Side-chain changes in a minibinder against a Sutterella phage tail tube protein

Target, the phage tail tube protein (possibly one domain of it): MDKLAGTCYVKVDGEMLLLQGSLALPLGTASRETIIANGKPVGYSETEVAPYISGTFVVNADFPLETLVNGTAMTVTAECANGLNYTLSDAYLAGDPPEWSPQDNSTVTLRFEGKKGAFA

Starting binder, 93 residues: PRIKIRVRKPGSGQEVDVDVDLSDPSLSKEEKLSRLEGGIRVLRTAVRSMKAEIRRNADTASEQERRADRQFLLQLMLALLRLAWYHRRVRNQ

Predicted starting complex, target first:
């Protein structure tokens, strides 16, 4: 019997980020591209995908601003009630510069990338 | 790039204006980092000051004042994160 999806918690160096909406985690550490020769697949190339955690987070008075501003080697964890735990080591803010919508000025979308990612 | 940030509190004369110009190709990495750090300090001070003001006024502020204060604080926080993102990118060049 499938467990219902539980609440996920994201922490940066032990400080809570309040997740709103979806959380994106990598399925694996590689991507593959098919190599085409003469219109036929003849193999594939494989590229390492940087470990990441991406999500949309509530920006409130307790938002861990100083940790995020100062962090160049953060530990970011995603811990979910269904038993999923993912830890990103030596992480930094990546992706596009942080932005928010004027209509949704209580959230921000953040992407963390790091040297190692591990499910526990 | 040239990062211009102007954050104004709604219905108020309060504003924070930060202009970090990194576009001159003659700037060294260290000069770019120094300029970003200057903007970061301004915004960090503004964030801390606004947090302190919100605490001081917690029992007396109207709903409209609370909304304006929260909006101003949130915009300052996001501006600070934006400069921190650029600082990281420059450091890794």
């Amino acid at each position: 019997m499938d467990k219902l999806a539980g609440t996920c918690y994201v922490k940066v160096d032990g400080e809570m980020l309040l997740l709103q909406g979806s959380l994106a985690l990598p399925l694996g550490t590689a991507s593959r591209e098919t190599i085409i020769a003469n219109g036929k697949p003849v193999g594939y190339s494989e590229t390492e995908v940087a470990p990441y955690i991406s999500g949309t987070f509530v920006v409130n008075a307790d938002f861990p601003l100083e940790t995020l501003v100062n962090g160049t080697a953060m530990t970011v964890t995603a811990e979910c009630a269904n038993g999923l735990n993912y830890t990103l080591s030596d992480a930094y803010l990546a992706g596009d510069p942080p932005e928010w919508s004027p209509q949704d000025n209580s959230t921000v979308t953040l992407r963390f990338e790091g040297k190692k990612g591990a499910f526990a | 790039p040239r990062i211009k940030i102007r954050v104004r509190k709604p219905g108020s004369g309060q504003e924070v204006d930060v202009d970090v110009d990194l576009s001159d190709p003659s700037l060294s990495k260290e000069e770019k980092l120094s300029r970003l750090e200057g903007g970061i300090r301004v915004l960090r001070t503004a964030v801390r000051s606004m947090k302190a003001e919100i605490r001081r006024n917690a029992d007396t502020a109207s709903e409209q004042e609370r909304r304006a204060d929260r909006q101003f604080l949130l915009q300052l926080m996001l501006a600070l994160l934006r400069l921190a993102w650029y600082h990281r990118r420059v450091r890794n060049q």

The site is a largely hydrophobic surface formed by a target helix carrying L65, E66, L68 and V69, strand residues Y92 and V108, and loops that include V59, F63 and G95 through W100. The binder's second helix lies across it, while R44 and R48 on its first helix form salt bridges with target E66. Every structure and effect described here is computed, and nothing has been measured. Each variant is made from the best design so far and compared with it.

1. Q: What does W85->S do in the binder's second helix?

A: Predicted binding is weaker. W85 lies along the target loop from G95 to P98 and hydrogen-bonds to the G95 backbone, whereas serine reaches only P97. Binder L81 also loses target P98. The broad indole ring probably covers the loop as a small side chain cannot, and W85 stays.

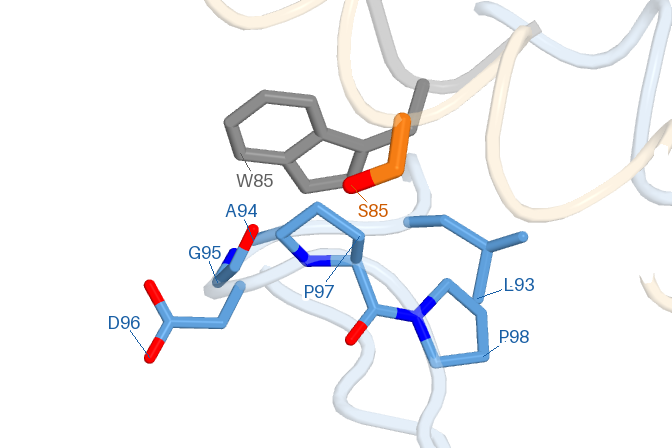
W85->S beside target L93 through P98, with the old side chain gray, the new one orange and target residues blue. These views use one predicted model apiece and draw its polar contacts as dashes; the text follows the consensus of the predictions, so the two can differ.

2. Q: How does the binder fare with Q75->R/L80->M?

A: The pair is predicted to improve binding, and both changes are carried forward. Position 75 still rests against target W100 and position 80 against target L65 and V69, while binder W85 gains a hydrogen bond to the target D96 backbone. Flexible methionine may fit the helix better, but neither change can be credited alone.

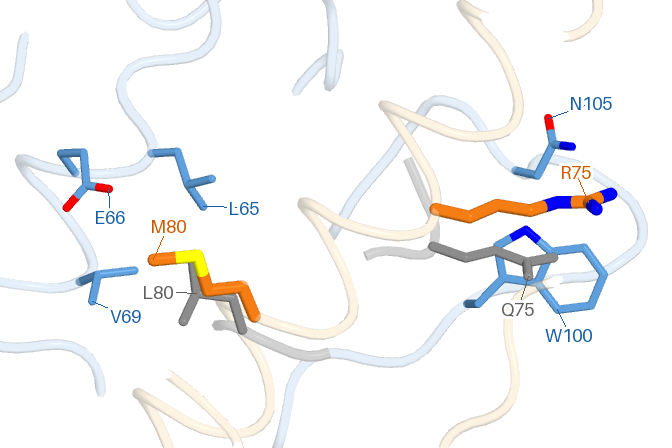
Q75->R/L80->M with target L65, E66, V69, W100 and N105.

3. Q: What happens with M80->F?

A: Predicted affinity decreases sharply. The ring keeps target L65 and V69 and adds E66, but binder W85 loses its contact with target L93 and its hydrogen bond to the A94 backbone. A rigid, bulky group here may shift the binder's helix off the loop. M80 is retained.

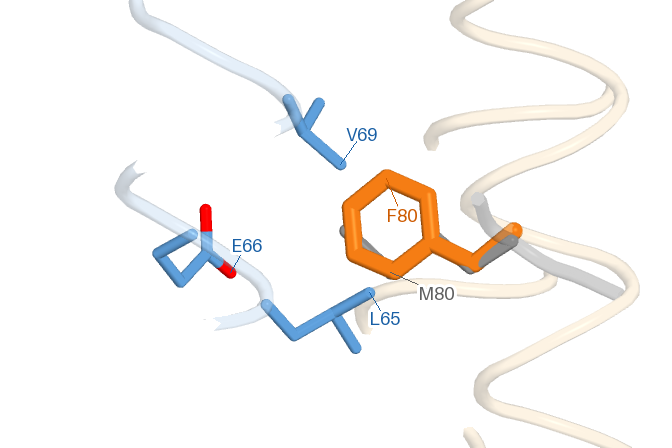
M80->F next to target L65, E66 and V69.

4. Q: How does M80->H/R82->K compare?

A: It ranks far lower and is dropped. Histidine holds target V69 but loses L65. Lysine trades packing against target P98 for a salt bridge with E99, and binder R44 loses its salt bridge with target E66. A polar ring plausibly suits the hydrophobic helix face poorly, though either change could be responsible.

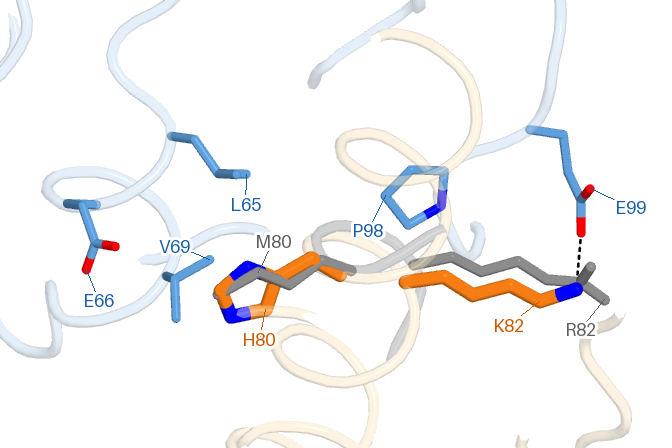
M80->H/R82->K with target L65, E66, V69, P98 and E99.

5. Q: What is the effect of L74->I/L81->S, both on the second helix?

A: Predicted binding is much weaker, and the binder can no longer be placed reliably. Beforehand, L74 touches target V59 and N60, and L81 sits among target F63, L68, L93 and P98. Serine would probably leave that hydrophobic pocket underfilled, although isoleucine may contribute too. Neither change is kept.

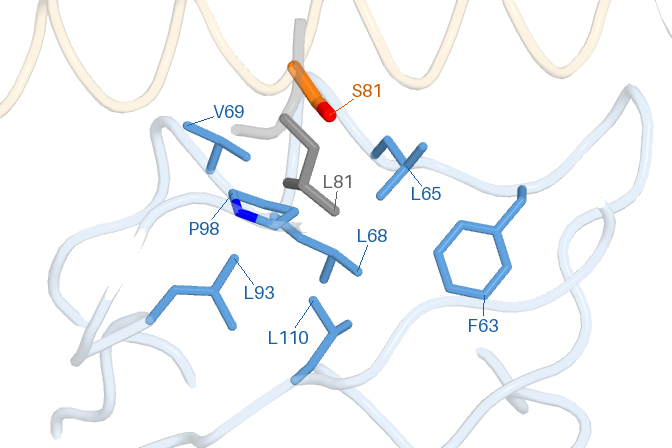
L81->S among target F63, L65, L68, V69, L93, P98 and L110.

6. Q: And L81->R/R89->Q?

A: These changes are predicted to destabilize the complex severely, again leaving its arrangement uncertain. Binder R89 only grazes target G95, so the likelier cause is the charge that arginine brings to the nonpolar pocket around L81, though the pair does not prove it. Both are discarded.

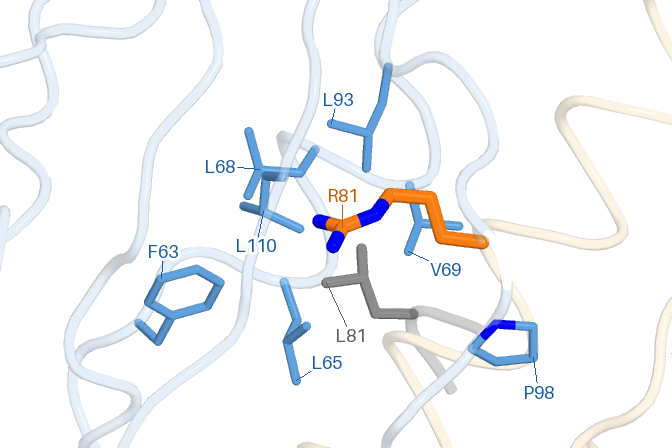
L81->R among target F63, L65, L68, V69, L93, P98 and L110.

7. Q: What follows from M80->V?

A: The variant ranks lower, so methionine remains. Valine touches target L65 but no longer V69. Although binder L81 picks up target L65, W85 loses its hydrogen bond to the target D96 backbone and R88 loses target Y92. Valine seems too short to span both helix residues.

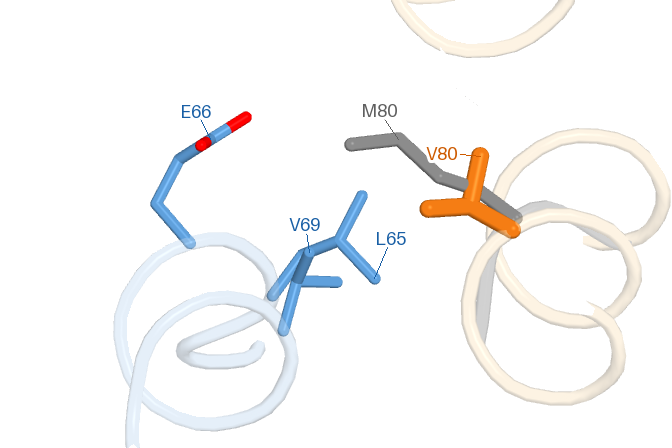
M80->V next to target L65, E66 and V69.

8. Q: How does the design respond to L78->N/L81->I?

A: Predicted affinity decreases greatly, and the pair is rejected. Asparagine keeps target W100 and hydrogen-bonds to the N105 backbone, but gives up E99 and V108. Isoleucine keeps target F63 while exchanging L68, L93 and P98 for V59, L65 and V108. Together with new binder contacts to target A61, this suggests a shifted, less favorable fit that cannot be assigned to one change.

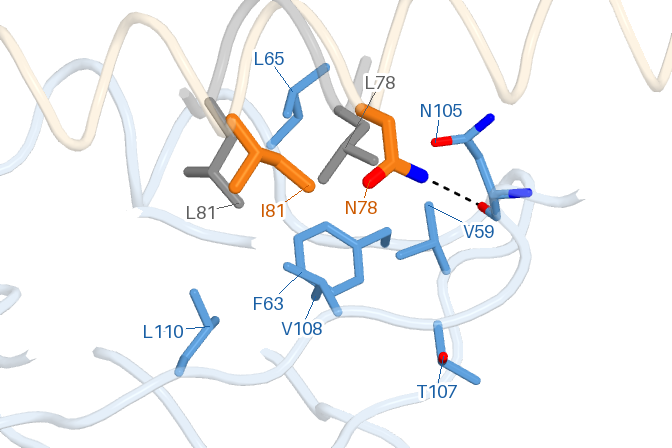
L78->N/L81->I with target V59, F63, L65, N105, T107, V108 and L110.

9. Q: What about R48->Y/L81->V, one change on each helix?

A: Predicted binding is essentially unchanged, and the variant is not adopted. Tyrosine replaces the salt bridge to target E66 with a hydrogen bond, and valine retains only P98 from the pocket. The contacts do not explain why this costs so little. A smaller nonpolar residue may be tolerable at 81, or tyrosine may compensate.

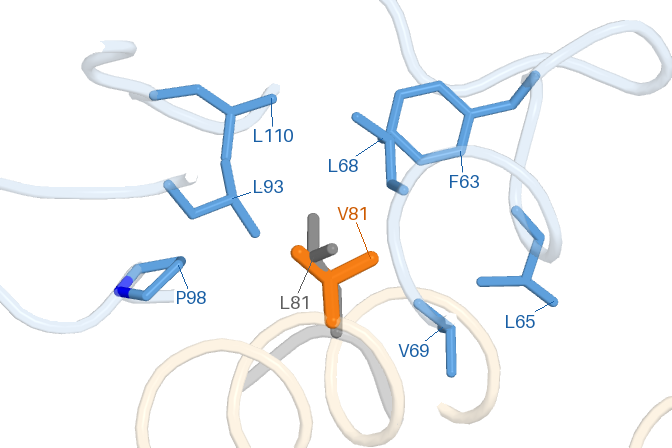
L81->V among target F63, L65, L68, V69, L93, P98 and L110.

10. Q: What does L78->V do?

A: It is predicted to stabilize the complex and joins the best design so far. Valine keeps target E99, W100 and V108 and adds P98. Elsewhere, binder Q71 gains target W100, L74 gains S106 and L81 gains L65. The shorter side chain may let the helix settle closer while staying hydrophobic.

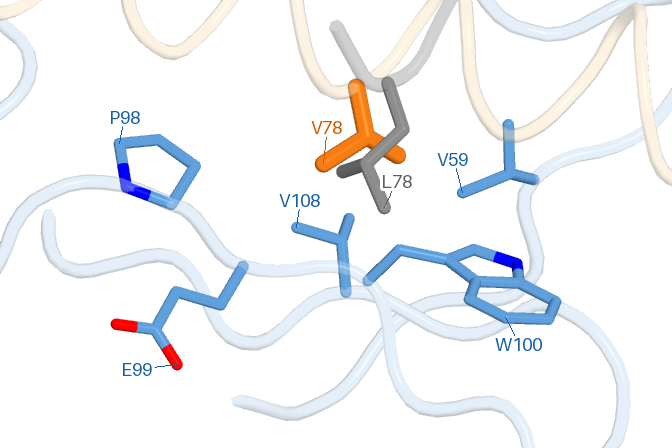
L78->V with target V59, P98, E99, W100 and V108.

11. Q: What is the result of L81->E?

A: The change is predicted to impair binding severely, with no dependable placement of the binder. Leucine contacts target F63, L65, L68 and P98, whose side chains offer a carboxylate no partner. Because this change stands alone, it is the clearest sign that the pocket disfavors charge. L81 stays.

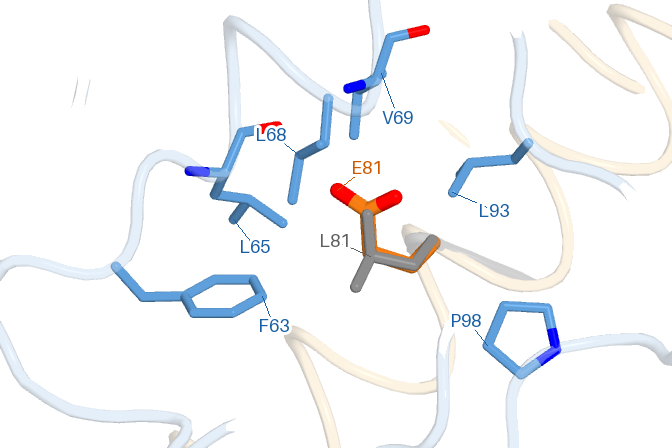
L81->E, laid onto the earlier design's pose, with target F63, L65, L68, V69, L93 and P98.

12. Q: How does V42->Q, in the first helix, fare?

A: It ranks about level with the best design so far, which keeps V42. Neither side chain makes lasting contact with the target, which probably explains the indifference.

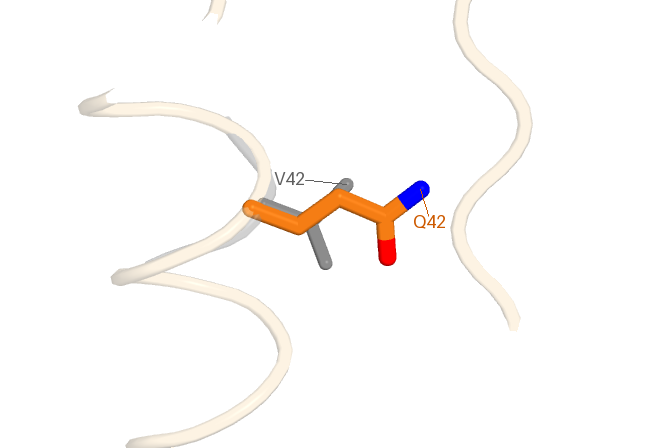
V42->Q, with no target residue near enough to be drawn.

13. Q: What happens with L74->A?

A: Predicted affinity increases, and alanine is carried forward. It keeps target V59 and gives up S106. Binder V78 gains target V59, L81 gains V69 and R82 shifts from P97 to P98, while Q71 loses target W100 and W85 loses packing against A94. Removing bulk may allow a better fit farther along the helix.

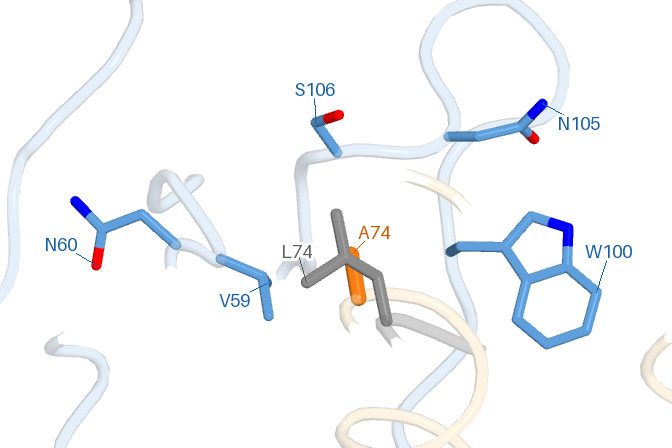
L74->A near target V59, N60, W100, N105 and S106.

14. Q: How does R75->Q/L81->M compare?

A: There is little difference in predicted binding, so neither change is taken up. Glutamine rests on target W100 as arginine does. Methionine preserves target F63, L65, L68 and P98, losing only V69, which suggests that another similarly sized hydrophobic residue can occupy the pocket.

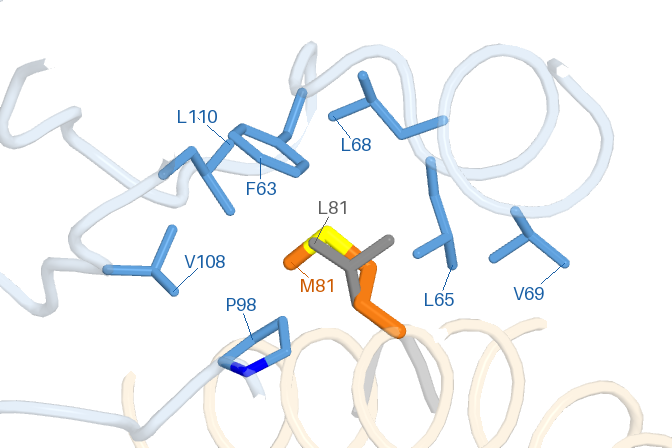
L81->M among target F63, L65, L68, V69, P98, V108 and L110.

15. Q: What is the effect of R89->T?

A: Predicted affinity holds roughly steady, and R89 remains. Arginine merely brushes target G95, threonine makes no persistent contact, and binder R82 loses target P98. This side chain at the interface's edge appears to contribute little here.

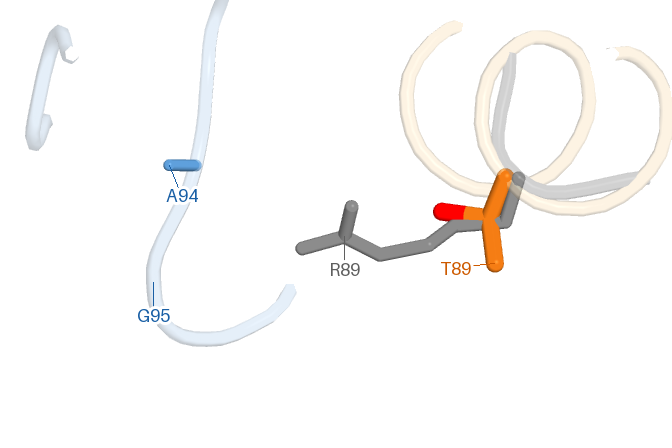
R89->T near target A94 and G95.

16. Q: What does R75->Q/R88->Y do?

A: Predicted binding is stronger, and both changes are kept. Position 75 stays against target W100, while tyrosine retains target Y92 and adds T72. Binder R82 gains target P97, and R89 gains a hydrogen bond to the target L93 backbone. The aromatic ring is the likelier source of the gain, since R75->Q also appears in the neutral variant 14, but neither change is tested alone.

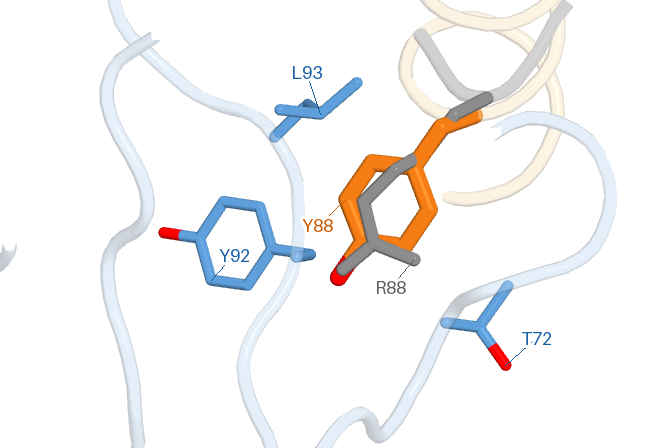
R88->Y with target T72, Y92 and L93.

Variant 16 is the best design overall and ranks far higher than the start, with a confidently modelled interface. Its net changes are L74->A/L78->V/L80->M/R88->Y.

Final binder: PRIKIRVRKPGSGQEVDVDVDLSDPSLSKEEKLSRLEGGIRVLRTAVRSMKAEIRRNADTASEQERRADRQFLAQLMVAMLRLAWYHYRVRNQ

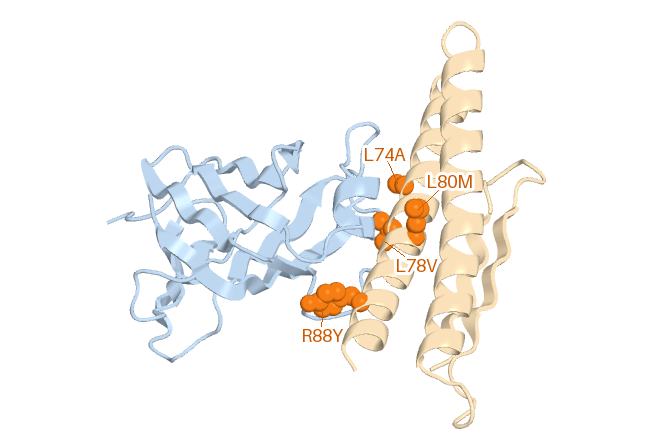
The final complex, with the target pale blue, the binder pale orange and side chains that differ from the start as orange spheres.

For this target, the predictions favor a helix with a nonpolar face graded in size. Small residues suit binder positions 74 and 78: alanine against target V59, and valine against target P98, W100 and V108. Position 80 does well with methionine spanning target L65 and V69. Position 81 calls for a hydrophobic residue such as leucine in the pocket by target F63, L68 and P98, and position 85 favors tryptophan along the target loop from G95 to P98, where it both packs and hydrogen-bonds to the backbone. Tyrosine at 88, against target T72 and Y92, is promising but not isolated. Binder M77 on target V59, F63 and L65, and R44 paired with target E66, also carry the interface but are never varied.

The predictions argue against charge at binder position 81, phenylalanine or valine at 80, and serine at 85. Polar residues at 78, 80 and 81 are also suspect, on the evidence of paired changes, while the changes tried at 42 and 89 make little difference.